# A minibinder against bacteriophage replication gene A protein

Target, bacteriophage replication gene A protein (GPA) from Psychroflexus salis, possibly a single domain: MSNKNNKSYKTSSEQNQGQNDVSQNRIEMELSEISDSEKLKNKRNKLLKLFFHTYSDTSKYSLIEFGLPYLVSLEMSPILSKLRKRCKTENIKLLGYVWVYDVDEENFGSHFHLVIAVEKINEGEFPKCLRTSFKNKNVLGDFIRNNQAFKNYLIDKEIFERGYKKKVFGKSIKFKEL

Starting binder, 72 residues: NDDDDDDELSPEALELLKEASIDIINGNMEGAKKIYRKLKKVKNSKLALRMFKALMRRRRGKEALKEFLKQV

In silico complex, binder last:
Amino acid sequence: MSNKNNKSYKTSSEQNQGQNDVSQNRIEMELSEISDSEKLKNKRNKLLKLFFHTYSDTSKYSLIEFGLPYLVSLEMSPILSKLRKRCKTENIKLLGYVWVYDVDEENFGSHFHLVIAVEKINEGEFPKCLRTSFKNKNVLGDFIRNNQAFKNYLIDKEIFERGYKKKVFGKSIKFKEL
Amino acid sequence: NDDDDDDELSPEALELLKEASIDIINGNMEGAKKIYRKLKKVKNSKLALRMFKALMRRRRGKEALKEFLKQV
Repeated sequence: MSNKNNKSYKTSSEQNQGQNDVSQNRIEMELSEISDSEKLKNKRNKLLKLFFHTYSDTSKYSLIEFGLPYLVSLEMSPILSKLRKRCKTENIKLLGYVWVYDVDEENFGSHFHLVIAVEKINEGEFPKCLRTSFKNKNVLGDFIRNNQAFKNYLIDKEIFERGYKKKVFGKSIKFKEL
Repeated sequence: NDDDDDDELSPEALELLKEASIDIINGNMEGAKKIYRKLKKVKNSKLALRMFKALMRRRRGKEALKEFLKQV
């Protein structure tokens, strides 16, 4: 009497247990994924809160944001290296930065939000030269007008995966203060 | 500290989240509201509530989550 031919002997009980195990596994897997995503979101948001708190004094610091379109293989390190060089050339004191990966349903668009903190500069003198740090001339930088609102805008974003071992947020090694 | 051991769910919170998952999947919003109120009182309720909100958003969307939160 082969187990193959006697499927009914085990099917009712094992199918019910198998179905329950699969449903339990799906719920547990989803909760585990949510837990991992929420832990990562919490780490990003603590970083964002620290950055915006550190540079909250608008008499000392200017905050500038850039929207950077995501391209296949785009890496933040070369972009940040070029930005540092531009700041030195233009005598702009770069103090720190933070960036966040985002996905926008409307544009098929993944992009990065990059926020830099510099020693206070006059808003009428926005350093257009900083745009040349990016390969895409459609990248526009602008002063952040309402630091609290922009922080909350970034904090509200979900965590999106980019690919194997790819970071979804990052920062400068230090947040230098004046 | 908030993203280390303090981010672990109590067994009570985990079981409530499993029940909430079933309620949300089945559209039992009254059951989900009861669980949300229980989650306010569990150990490490901040993580538990964040996970509840993420679950609701995944299954029902941002607008449904906003409407749900008005009622709790």

The site was mostly helical and ran from target Gln24 to Lys46, with Asp156 and Glu158 alongside. Nonpolar Ile27, Leu31 and Ile34 lay among several glutamates, with lysines toward the far end. The binder faced it with helices 1 and 3 and an acidic N-terminal loop.

All structures and changes in binding described here were computed, not measured. Each variant carried one or two swaps in the binder and was compared with the incumbent, the best design up to that point.

## Helix 1 and the end of helix 3

The first variant changed leucine 17 to arginine in helix 1, where the leucine had packed against target Leu31. Predicted binding was greatly reduced, and the starting design stayed the incumbent. The model could not place the binder reliably, perhaps because a charge suited this nonpolar spot poorly.

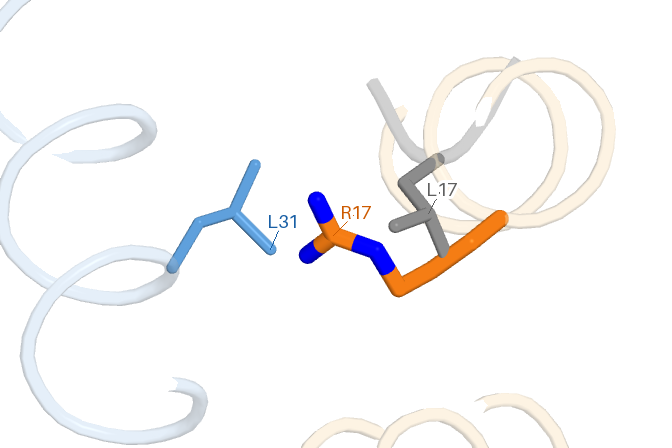
Leucine 17 to arginine beside target Leu31, with the old side chain gray, the new one orange and target residues blue. These views use one predicted model apiece and draw its polar contacts as dashes; a bond that most other predictions lack is treated as absent in the text.

Arginine 58 to leucine altered a helix 3 residue that had formed a salt bridge with target Glu33 and lain against Ile34. The variant ranked far lower and had no dependable pose. A shorter, purely nonpolar side chain apparently could not stand in for arginine.

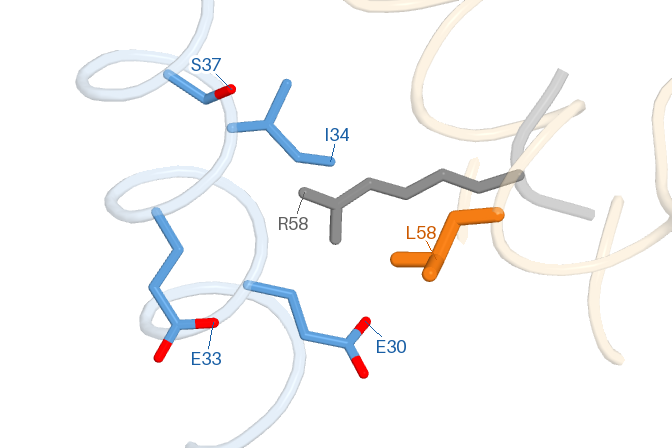
Arginine 58 to leucine, with target Glu30, Glu33 and Ile34.

Lysine 18 to histidine was paired with arginine 59 to proline. The lysine had touched target Ile27 and formed a salt bridge with Glu28, while the arginine had paired with Glu30. By the model, this variant was much less likely to bind, and its placement was uncertain. Lost charges or a helix disturbed by proline could have been responsible.

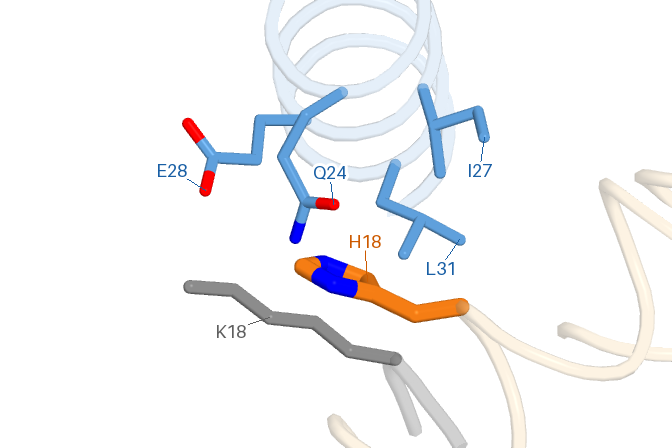
Lysine 18 to histidine, with target Ile27, Glu28 and Leu31.

Arginine 59 to leucine tested the partner of target Glu30 alone. It ranked lower. Leu59 found no lasting contact, and the binder's packing around target Ile27 and Leu31 rearranged. Losing the salt bridge was the probable cost.

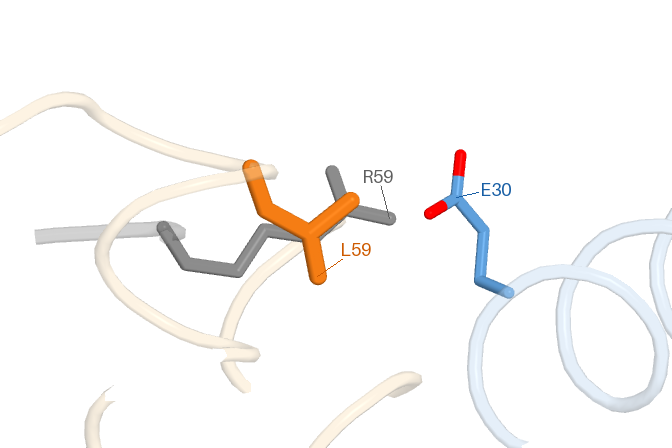
Arginine 59 to leucine beside target Glu30.

Serine 21 to arginine, in helix 1, came with arginine 58 to alanine. The serine had only grazed target Ile27 and Glu30, while Arg58 had met Glu33 and Ile34. Predicted binding was reduced. Arg21 packed against Ile27 and formed a salt bridge with Glu30, but Ala58 made no stable contact and binder Ile22 lost Ile27.

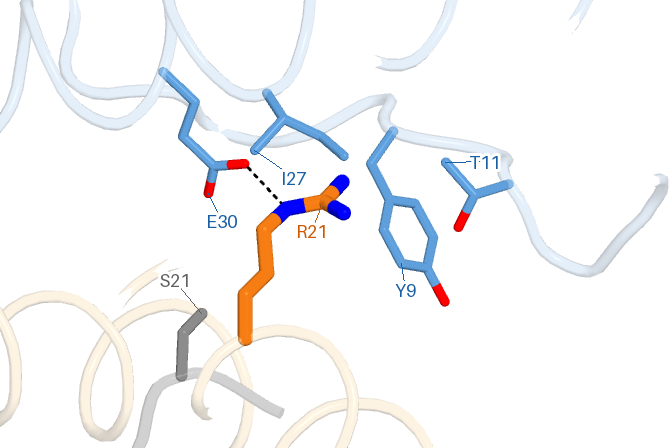
Serine 21 to arginine, with target Ile27 and Glu30.

Arginine 58 to alanine then cut back the side chain facing target Glu33 and Ile34 with no other swap. This variant ranked far lower, with no reliable pose. The drop exceeded that of the preceding pair, suggesting that Arg21 had partly compensated.

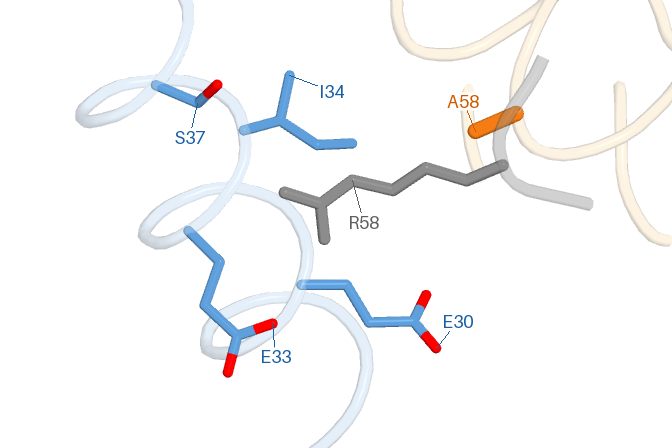
Arginine 58 to alanine, with target Glu30, Glu33 and Ile34.

## The middle of the interface and the N-terminal loop

Methionine 51 to valine shortened a helix 3 residue that had spanned target Leu31, Ile34 and Ser35. Predicted binding was essentially unchanged, so the starting design remained. Val51 kept Ile34 and Ser35, and new contacts from binder Leu47 to target Lys39 and binder Arg50 to target Asn42 may have offset the loss of Leu31.

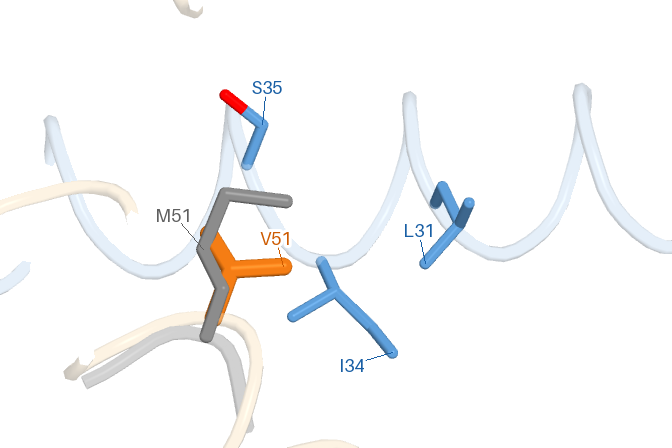
Methionine 51 to valine, with target Leu31, Ile34 and Ser35.

Aspartate 7 to isoleucine, in the loop, accompanied isoleucine 22 to phenylalanine in helix 1. The aspartate had brushed target Lys39, and the isoleucine had rested on Ile27. The pair ranked about level with the incumbent. Neither new residue held a contact, so the old ones seemed dispensable.

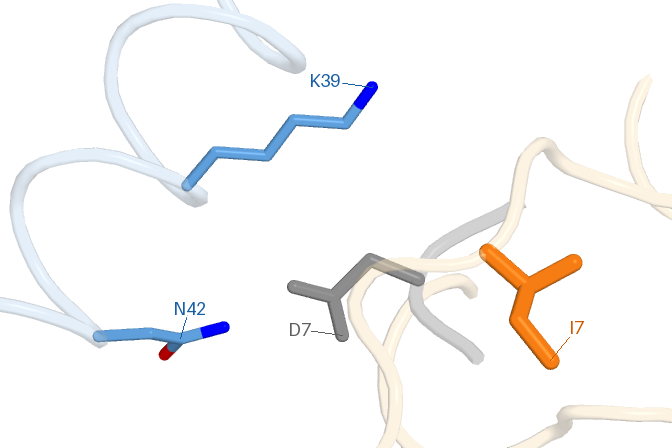
Aspartate 7 to isoleucine, with target Lys39 and Asn42.

Leucine 55 to alanine trimmed a residue packed against target Ile34, and glutamate 63 to lysine changed a helix 4 residue with no stable contact. The variant was about as likely to bind, by the model. Ala55 only skimmed the target, but binder Ala54 settled against Ile34 while Ser21 and Ile25 met Ile27, possibly making up the difference.

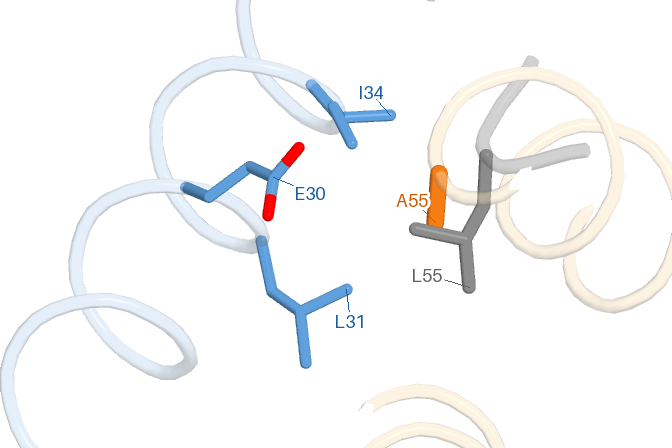
Leucine 55 to alanine, with target Glu30, Leu31 and Ile34.

Aspartate 2 to lysine was combined with methionine 51 to tyrosine. The aspartate had lain against target Lys46, and the methionine against Leu31, Ile34 and Ser35. Predicted binding was reduced. Lys2 lost its contact, while Tyr51 kept Ile34 and Ser35, hydrogen-bonding to the latter, but missed Leu31. Either repulsion from Lys46 or the bulkier ring might have been the cause.

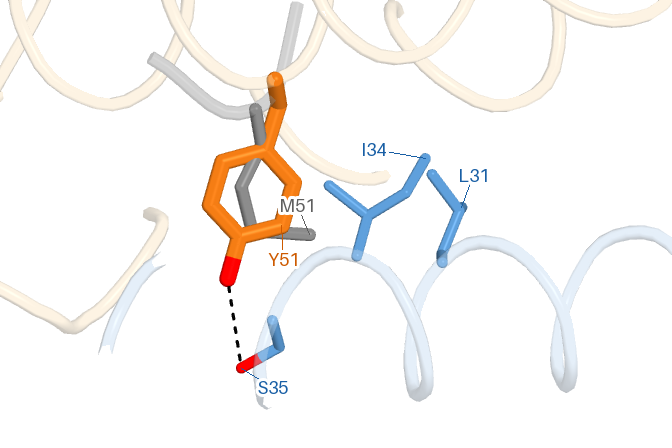
Methionine 51 to tyrosine, with target Leu31, Ile34 and Ser35.

Aspartate 7 to asparagine neutralized the residue at the edge of target Lys39. The ranking hardly moved. Asn7 made the same faint contact, suggesting that the charge mattered little.

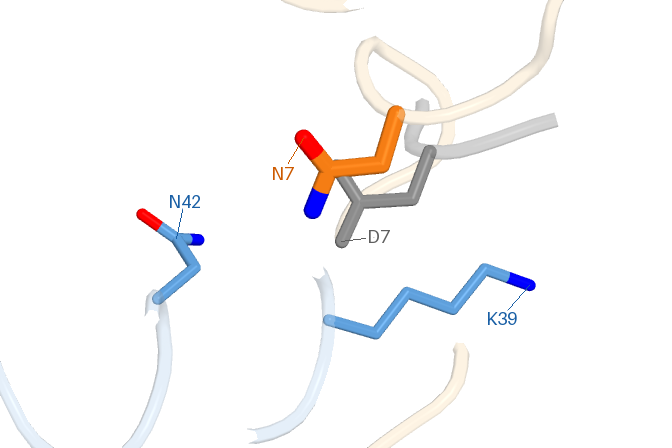
Aspartate 7 to asparagine, with target Lys39 and Asn42.

Aspartate 3 to alanine and leucine 55 to isoleucine altered a salt bridge to target Lys46 and a contact with Ile34, respectively. Together they ranked lower. Ala3 no longer engaged the target, and Ile55 packed against Leu31 instead. Since alanine had been tolerated at 55, the lost salt bridge was a plausible cause, though neither swap was tested alone.

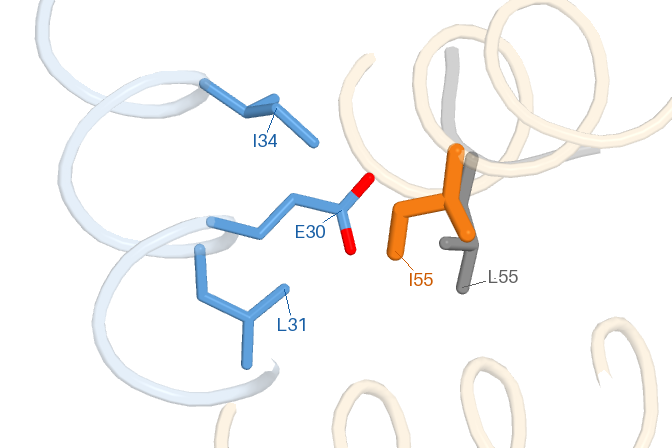
Leucine 55 to isoleucine, with target Glu30, Leu31 and Ile34.

## Around target Ile27 and Glu30

Serine 21 to tyrosine enlarged the residue that had just reached target Ile27 and Glu30. Predicted binding was improved, and this variant became the incumbent. Tyr21 packed against both and hydrogen-bonded to Glu30. Its ring and hydroxyl appeared well matched to a nonpolar side chain next to a carboxylate.

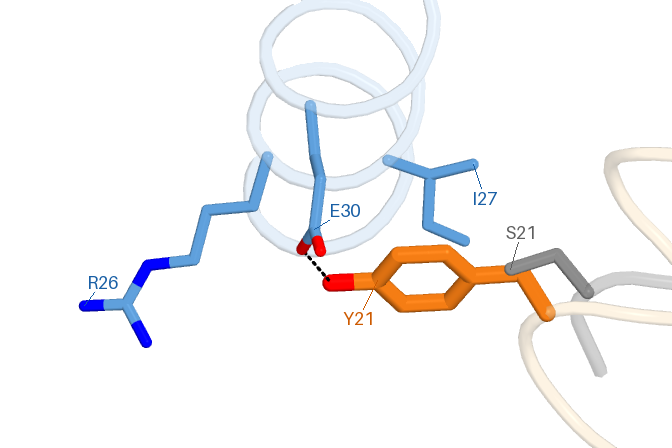
Serine 21 to tyrosine, with target Arg26, Ile27 and Glu30.

Tyrosine 21 to phenylalanine removed the hydroxyl bonded to target Glu30, while arginine 58 to tyrosine replaced the partner of Glu33 and Ile34. The model judged this variant less likely to bind, so Tyr21 and Arg58 stayed. Phe21 packed against Ile27, Glu30 and Leu31, but Tyr58 held no contact and binder Arg50 lost its salt bridge to target Glu38. Given the earlier swaps at 58, the missing hydroxyl could not be singled out.

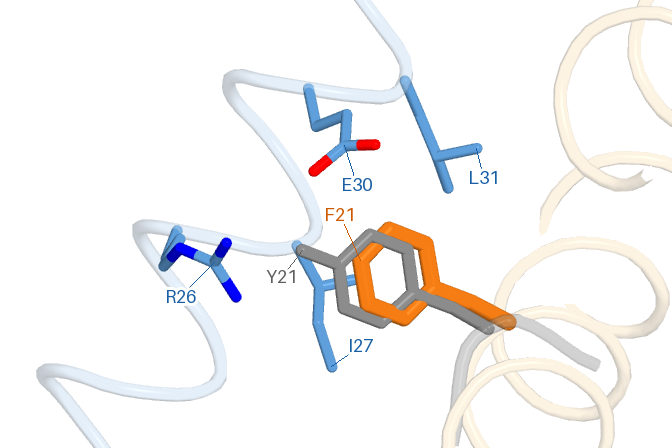
Tyrosine 21 to phenylalanine, with target Ile27, Glu30 and Leu31.

## The loop and helix 3

Glutamate 8 to valine, in the loop, was made with methionine 56 to isoleucine in helix 3. Neither old residue had kept contact with the target. The variant ranked higher and became the incumbent. The new residues also stayed out of contact. Elsewhere, binder Asp6 gained a salt bridge to target Lys46 and Arg50 packed against Asn42, while binder Lys18 lost Ile27 and Arg58 lost its salt bridge to Glu33. These contacts did not clearly explain the gain, which may have been indirect.

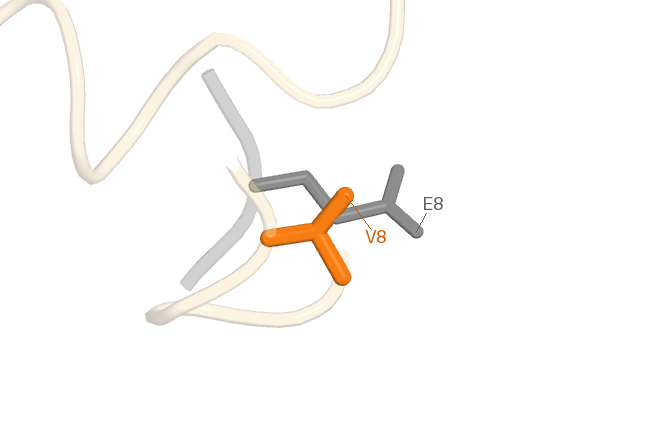
Glutamate 8 to valine, with no target residue near enough to be drawn.

Isoleucine 22 to leucine came with methionine 51 to serine. The isoleucine had by now only grazed target Ile27, while the methionine still covered Leu31, Ile34 and Ser35. Predicted binding was reduced, and the incumbent stood. The pose shifted: Leu22 and Lys18 packed against Ile27, but Ser51 made only faint contacts. A small polar residue probably covered this patch poorly, though the swap was not isolated.

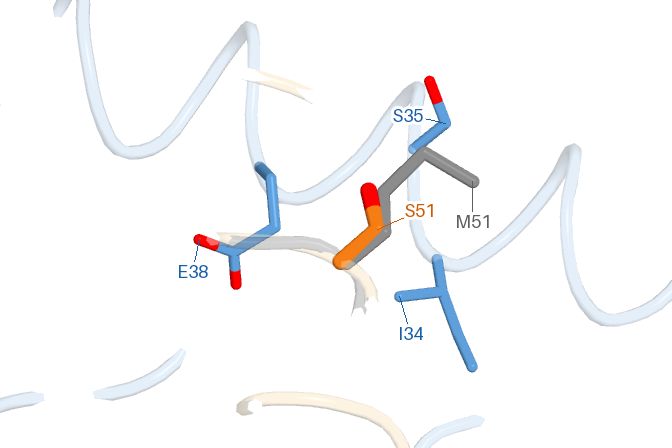
Methionine 51 to serine, with the old binder laid onto the new pose beside target Ile34, Ser35 and Glu38.

## The whole interface

The best design carried serine 21 to tyrosine, glutamate 8 to valine and methionine 56 to isoleucine. It ranked far above the start, with a confidently predicted interface.

Final sequence: NDDDDDDVLSPEALELLKEAYIDIINGNMEGAKKIYRKLKKVKNSKLALRMFKALIRRRRGKEALKEFLKQV

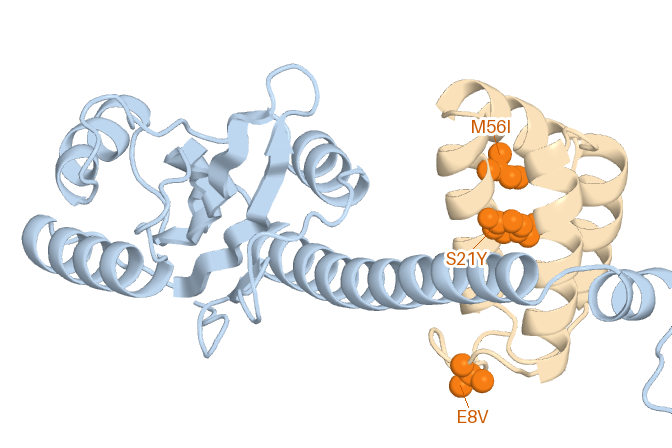
The final complex, with the target pale blue, the binder pale orange and side chains that differ from the start as orange spheres.

The predictions favored nonpolar cover for target Ile27, Leu31 and Ile34, bordered by complementary charges. On the binder, that meant tyrosine at 21 for both packing and a hydrogen bond, and methionine or valine at 51. Arginine was preferred at 59, facing target Glu30, and at 58, even though Arg58 finally kept only its packing against Ile34. Binder Lys18, Arg50 and Arg57 paired with target Glu28, Glu38 and Glu158, and an acidic loop residue met Lys46. Binder positions 7 and 22 appeared tolerant.

The predictions argued against arginine at binder position 17 and against replacing Arg58 or Arg59 with uncharged residues. Less firmly, since the evidence came from paired swaps, they disfavored serine or tyrosine at 51 and removing the negative charge at 2 or 3.